The target is a DUF2442 domain-containing protein from Campylobacterales.

Target sequence: MNTLKSRELIQSVGFGNDKMYIEFNNNRVLTVPYSYTKKLANASLNDLKDYRLIANGMGIHFEKIDEDISIDGIIRDFGNETKRINISVSTSFLDLADQYAKEHNMSHSALLQKATMEYINLGRAKALK

Starting nanobody, numbered sequentially along the chain: QVQLQESGGGLVQAGGSLRLSCAASGRTSSLQGAGWFRQAPGKEREFVATIRLSDGSTYYTDSVKGRFTISRDNAKNTVYLQMNSLKPDDTAVYYCAAINIYFRPLRNENLPNYWGQGTQVTVSS

Here is the predicted structure of the unmutated complex.
Amino acid sequence: MNTLKSRELIQSVGFGNDKMYIEFNNNRVLTVPYSYTKKLANASLNDLKDYRLIANGMGIHFEKIDEDISIDGIIRDFGNETKRINISVSTSFLDLADQYAKEHNMSHSALLQKATMEYINLGRAKALK
Amino acid sequence: QVQLQESGGGLVQAGGSLRLSCAASGRTSSLQGAGWFRQAPGKEREFVATIRLSDGSTYYTDSVKGRFTISRDNAKNTVYLQMNSLKPDDTAVYYCAAINIYFRPLRNENLPNYWGQGTQVTVSS
């Protein structure tokens, strides 16, 4: 049973390498690519630096792009919690994905999640126009 | 692609002073922050002092405020830690660290991309 005394809360956010670095109050760090949302993907670095924590570290508000990102969303989408799924892909796709992942020192799961989020972000951008 | 080299450690009596240096080489233009962490025997590595390279802002852990000063020489790609009024509790291996992302402040030992080899500081009573 986990203690209820210590709640994981965001204490600061860093920016670089096309991602946010979410520092929690227990010194854990999760990374969130800018492709996570349309507004993040289109923001300048200076716009992102002007953030504030909301609800005592349960969320991040980006004033200049009018975007809120919740701690629950970050942990759900980028935390260590995983679920196994089965998919079928063409052999040629898998070969390209394998080569790219090796060249960039990333897992297949990381590549798929990043690419899928970028595609979703593009779809959200089109819907809002 | 960045190498960090510490120097200036040693043995000193309590109340004395030491100056640590950290020279950076390689692709140093990508660095956004640098500083010092330390690890005493049997303890976790802890933040000591960091500096944001874009604007020179400095950050210190509470136990060293007023005694330690971090500074930089951008022409030499070097960061310094002036340690005055040293106490036996300051005995540790001091590590230079650097990061290539914007962060405020850099105090979390899980964030730096680059680390030096460490230099021993021993303060005798």
């Amino acid at each position: 049973m986990n203690t209820l005394k210590s709640r994981e809360l965001i204490q600061s956010v860093g920016f670089g390498n096309d991602k946010m670095y979410i520092e929690f109050n227990n010194n854990r760090v999760l990374t969130v690519p800018y492709s996570y949302t349309k507004k993040l993907a289109n923001a300048s670095l200076n716009d992102l630096k002007d953030y504030r924590l909301i609800a005592n570290g349960m969320g991040i508000h980006f004033e200049k792009i009018d975007e809120d990102i919740s701690i629950d969303g970050i942990i759900r989408d980028f935390g260590n919690e995983t679920k196994r799924i089965n998919i079928s892909v063409s052999t040629s796709f898998l070969d390209l994905a394998d080569q790219y992942a090796k060249e960039h020192n990333m897992s297949h799961s990381a590549l798929l999640q990043k690419a899928t989020m970028e595609y979703i972000n593009l779809g959200r951008a089109k819907a809002l126009k | 692609q960045v190498q960090l080299q510490e120097s200036g450690g040693g043995l000193v009596q309590a109340g004395g002073s030491l100056r640590l240096s950290c020279a950076a080489s390689g692709r140093t233009s990508s660095l956004q922050g640098a500083g010092w962490f330390r690890q005493a025997p049997g303890k976790e590595r802890e933040f000591v002092a960091t500096i944001r390279l874009s604007d020179g802002s400095t950050y210190y852990t509470d136990s060293v405020k007023g005694r330690f000063t971090i500074s930089r020489d951008n022409a030499k790609n070097t960061v310094y830690l002036q340690m005055n009024s040293l106490k036996p509790d300051d005995t540790a291996v001091y590590y230079c660290a650097a990061i290539n992302i914007y962060f405020r402040p850099l105090r979390n030992e899980n964030l730096p991309n680059y680390w030096g080899q460490g230099t021993q500081v021993t303060v005798s009573s």

Every structure and binding effect described here is a computational prediction, not a measurement.

## Variant 1

Is binding preserved, improved or reduced following S54->D/F103->M in the starting binder?

Result: Greatly improved, by prediction. The starting binder has no reliable binding mode, whereas the variant settles with M103, in CDR3, against target strand residues S12, V13, G14 and E23. D54, in CDR2, makes no lasting contact. Neither swap can be credited alone, and both enter the incumbent, the best design so far.

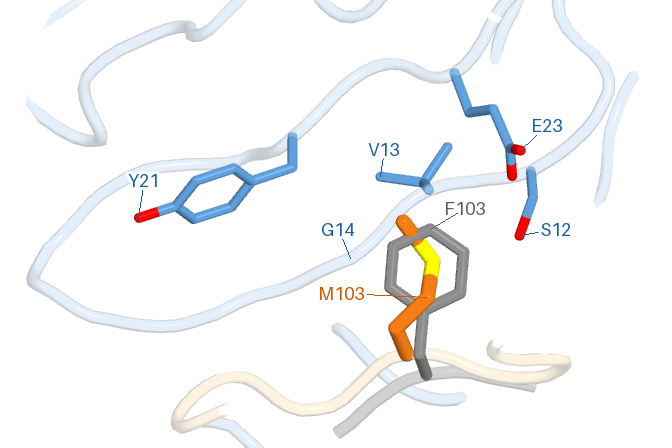
F103->M beside target S12, V13, G14 and E23, with the old side chain gray, the new one orange and target residues blue. Throughout, dashed lines are the polar contacts of just the one model drawn; the text counts only contacts that most of the models share.

## Variant 2

Does P112->F bind better or worse than the incumbent?

Result: Better; predicted binding improves, and the swap is kept. Neither side chain at this CDR3 position holds on to the target, so contacts do not explain the gain.

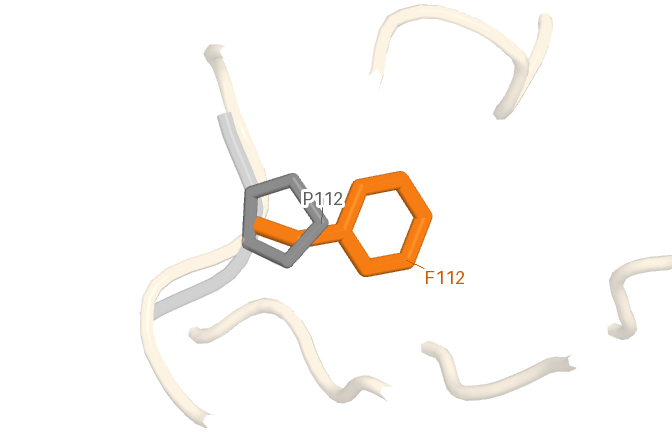
P112->F, with no target residue near enough to draw.

## Variant 3

Does N108->W compromise binding?

Result: Yes, severely, in the prediction. Binder N108, in CDR3, lies against target E23 and N27, hydrogen-bonding to E23 and the N27 backbone. With tryptophan, no dependable pose emerges. A bulky ring probably cannot replace a small amide in this polar spot.

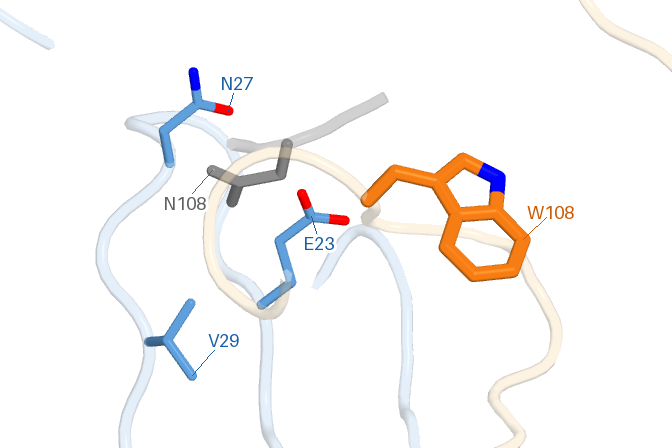
N108->W, laid onto the earlier pose, near target E23, N27 and V29.

## Variant 4

Were the binder to carry N108->S/N110->P/L111->N, how would it fare?

Result: Likely far worse than the incumbent. The placement becomes uncertain. The swaps disturb N108's hydrogen bonds, binder N110's bond to the target N27 backbone, and binder L111's nonpolar contact with target Y21 and V29. Any of these CDR3 changes could be responsible.

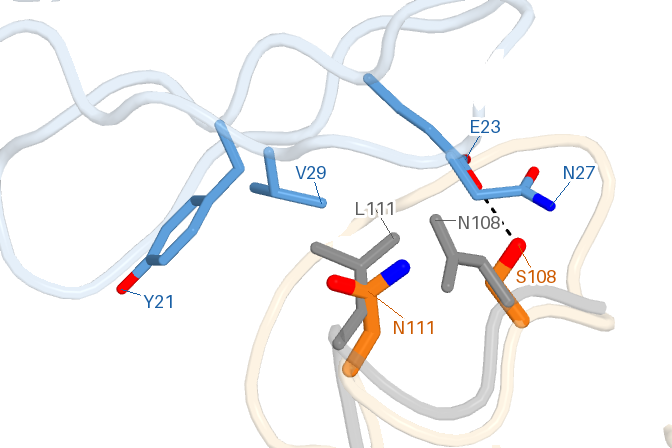
N108->S and L111->N near target Y21, E23, N27 and V29.

## Variant 5

Should N100->L/Y102->T be a priority to make?

Result: No; predicted binding falls sharply. In CDR3, N100 only grazes target N17, and leucine finds no partner. T102 keeps tyrosine's backbone hydrogen bond to target F15 and its contact with helix residue K49, and also meets F15. Further along, binder N108, N110 and L111 lose contacts with target N27 and Y21. Target K49 gains a salt bridge to binder D54 but also sits near the like-charged binder R52. The swaps may together unsettle the loop.

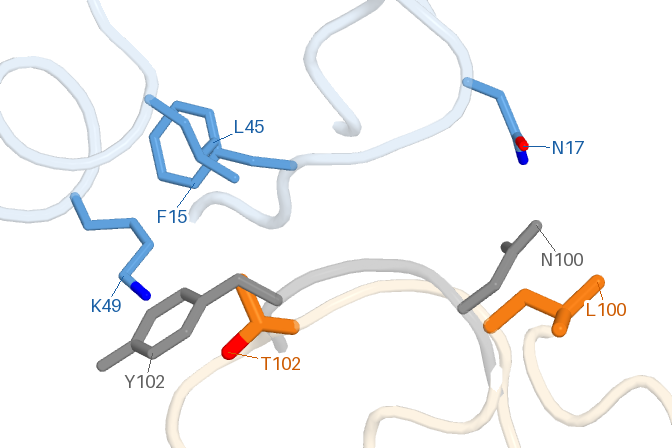
Y102->T and N100->L near target F15, N17 and K49.

## Variant 6

Is binding preserved, improved or reduced following L111->Q?

Result: Reduced, by prediction. Glutamine trades leucine's contact with target Y21 and V29 for hydrogen bonds to target S12 and E23. The pose shifts, and among other rearrangements binder I101 leaves target F15 and binder N108 loses its bond to the target N27 backbone. The new polar bonds apparently do not repay the lost nonpolar fit.

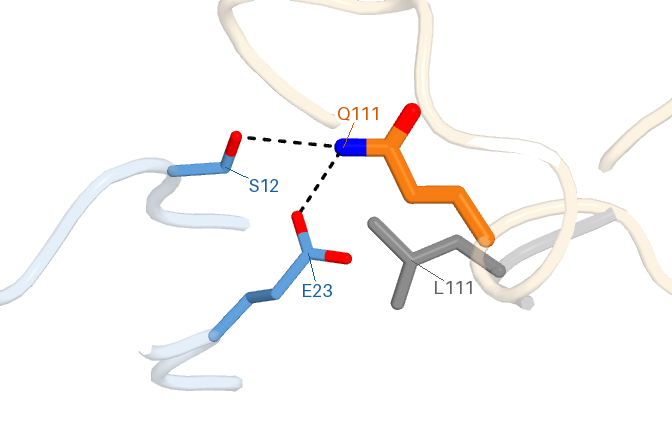
L111->Q near target S12 and E23, with the old binder laid onto the new pose.

## Variant 7

Does M103->F/N113->A bind better or worse than the incumbent?

Result: Neither; predicted binding is about the same, and the incumbent stays. Phenylalanine covers the same four target residues as methionine, and CDR3 position 113 stays out of contact. Binder L111 slips off target Y21. Either large hydrophobic side chain seems to suit position 103, hinting that D54 mattered in the first variant.

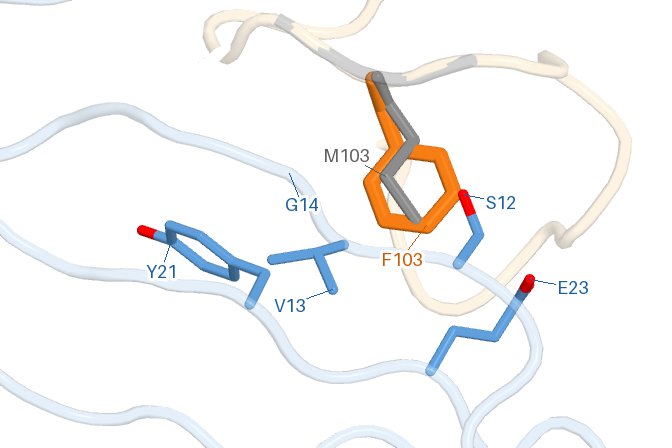
M103->F beside target S12, V13, G14 and E23.

## Variant 8

Does L53->S/N110->T compromise binding?

Result: It does not; it strengthens predicted binding, and both swaps are kept. Position 53, in CDR2, has no stable contact either way. T110 gives up asparagine's bond to the target N27 backbone and merely brushes target V29, while binder N108 lies less closely against N27. The contacts do not account for the gain, but N110's bond appears dispensable.

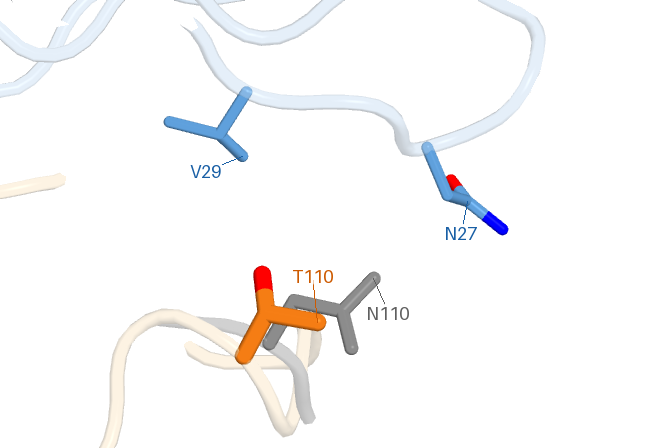
N110->T near target N27 and V29.

## Variant 9

Were the binder to carry Y102->F/M103->S, how would it fare?

Result: Likely far worse than the incumbent. F102 retains tyrosine's contacts and also rests against target F15. S103, however, only skims target S12 and G14, where methionine covered four residues. Glycine has no side chain, so the strand at G14 may need a large partner to cover it. Serine is the likelier cause, though it is not tested alone.

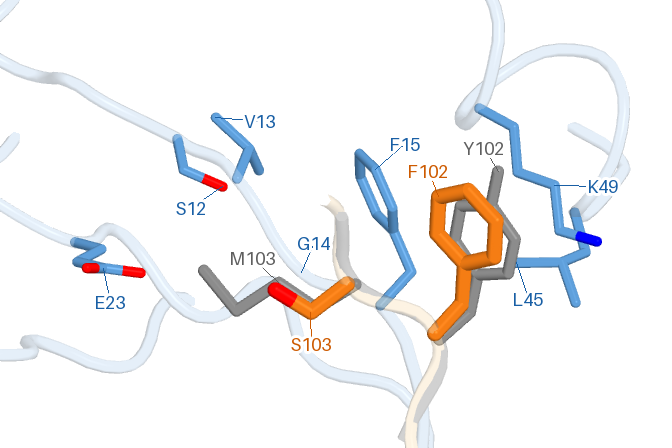
Y102->F and M103->S near target S12, G14, F15 and K49.

## Variant 10

Should Y102->W be a priority to make?

Result: No particular reason; predicted binding is essentially unchanged, so the incumbent stands. Tryptophan keeps the backbone bond to target F15 and lies against both F15 and K49. Binder D54 gains a salt bridge to K49, while binder L111 loses target Y21. The site seems to accept a larger ring without rewarding it.

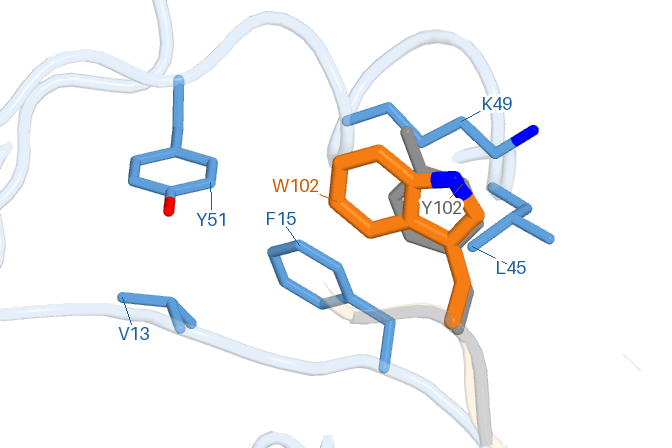
Y102->W near target F15, K49 and Y51.

## Variant 11

Is binding preserved, improved or reduced following Y102->E/M103->D?

Result: Greatly reduced, by prediction, with no trustworthy pose left. Two acids replace the side chains covering target K49 and the S12 to G14 stretch. Burying charge there is probably costly, and aspartate may also repel target E23.

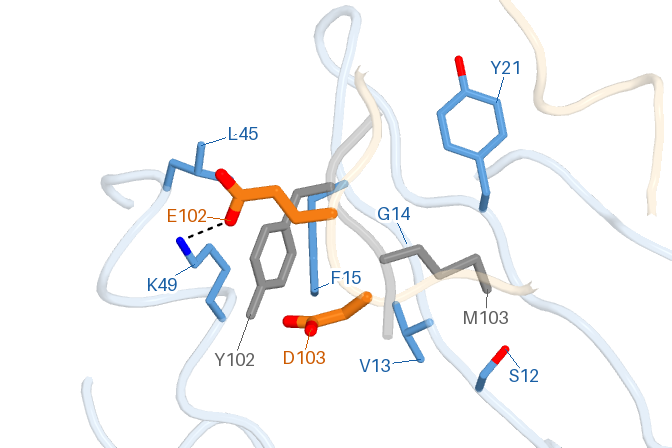
Y102->E and M103->D near target S12, G14, F15 and K49.

## Variant 12

Does G33->A/Y102->W bind better or worse than the incumbent?

Result: Worse; predicted binding drops. W102 makes the same contacts as when it was neutral alone, which points to G33->A. This CDR1 position makes no firm target contact, so the added methyl may instead strain the binder's own structure.

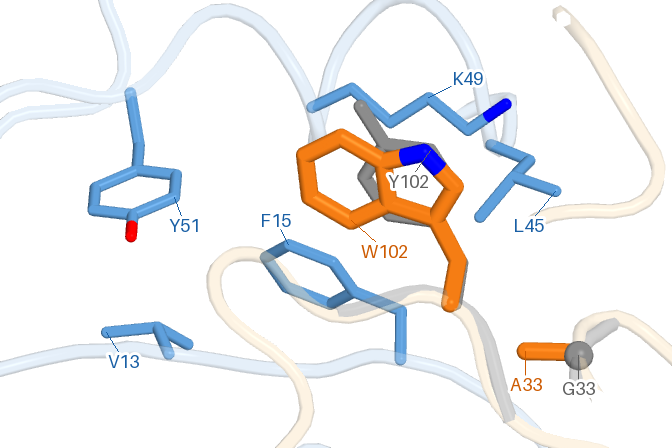
The Y102->W/G33->A variant near target F15, K49 and Y51.

## Variant 13

Does A34->M/Y102->W/P105->R compromise binding?

Result: It does not; it strengthens predicted binding, and all three swaps enter the incumbent. W102 again meets target F15 and K49, while positions 34 (CDR1) and 105 (CDR3) engage nothing before or after. Binder R104, however, drops its backbone bond to target S12, hydrogen-bonds to the backbones of target K49 and Y51, and leans on Y51. Removing the neighboring proline may free it to move, though no variant separates this from A34->M.

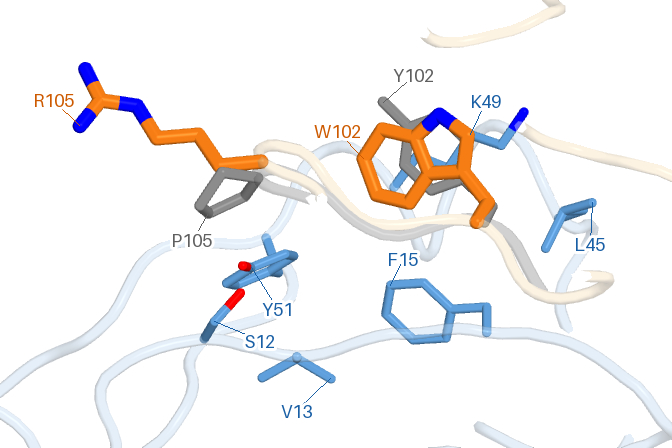
Y102->W and P105->R near target S12, F15, K49 and Y51.

## Variant 14

Were the binder to carry I101->S/R104->M, how would it fare?

Result: Likely far worse than the incumbent. In CDR3, isoleucine fits against target F15, G16 and Y21; serine keeps only Y21 of these, hydrogen-bonding to it and to target N17. M104 still touches target Y51 and gains a backbone bond to target V13, but loses arginine's bonds to the K49 and Y51 backbones. Binder R107 also releases target N27. Both swaps plausibly contribute.

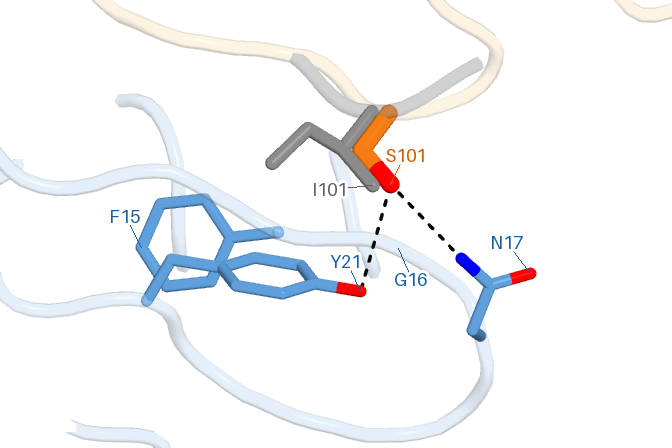
I101->S near target F15, G16, N17 and Y21, with the old binder laid onto the new pose.

## Variant 15

Should G33->A/D54->S/M103->L be a priority to make?

Result: No; predicted binding falls steeply. A33 again touches nothing, and S54 loses aspartate's faint contact with target K49. Where methionine rests on target S12 and G14, branched leucine just grazes V13 and G14. The pose shifts, and binder R107 and N108 lose their bonds to target N27. G33->A is already suspect, so the blame cannot be divided.

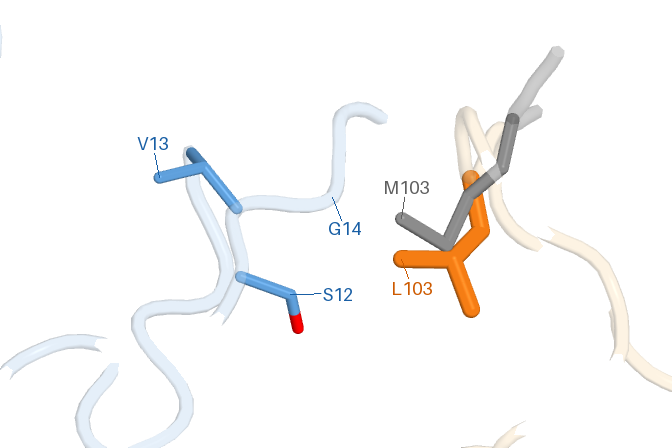
M103->L near target S12, V13 and G14, with the old binder laid onto the new pose.

## What the predictions favor

The best design is variant 13, which carries A34->M/L53->S/S54->D/Y102->W/F103->M/P105->R/N110->T/P112->F. It is predicted to bind far better than the start, with a confidently modelled interface.

Final sequence: QVQLQESGGGLVQAGGSLRLSCAASGRTSSLQGMGWFRQAPGKEREFVATIRSDDGSTYYTDSVKGRFTISRDNAKNTVYLQMNSLKPDDTAVYYCAAINIWMRRLRNETLFNYWGQGTQVTVSS

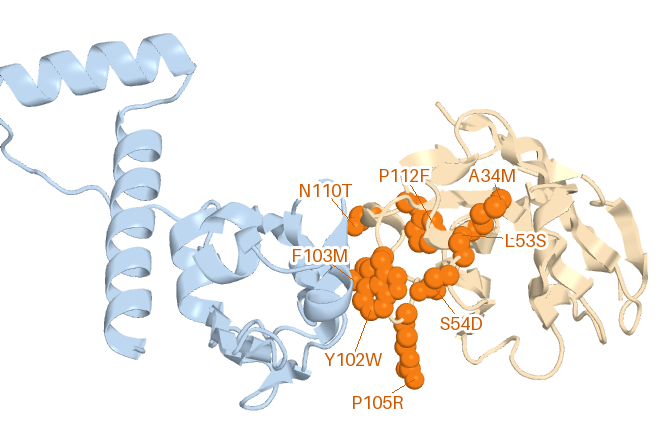
The final complex, with the target pale blue, the binder pale orange and side chains that differ from the start as orange spheres.

CDR3 carries the interface. The predictions favor a hydrophobic I101 against target F15, G16 and Y21, tyrosine or tryptophan at 102 with its backbone bonded to target F15, and methionine or phenylalanine at 103 over target S12 and G14. Position 111 prefers nonpolar leucine beside target V29.

Polar side chains supply the rest. Binder R104 reaches the target K49 and Y51 backbones, binder R107 forms a salt bridge with target E23 and a hydrogen bond to N27, and binder N108 bonds to both E23 and the N27 backbone.

The predictions disfavor bulk at binder position 108, glutamine at 111 and, by inference, alanine at 33. Variants with small polar or acidic residues at 101 to 103 also fare poorly, although those swaps always come with others. Extra hydrogen bonds do not appear to make up for lost hydrophobic contact.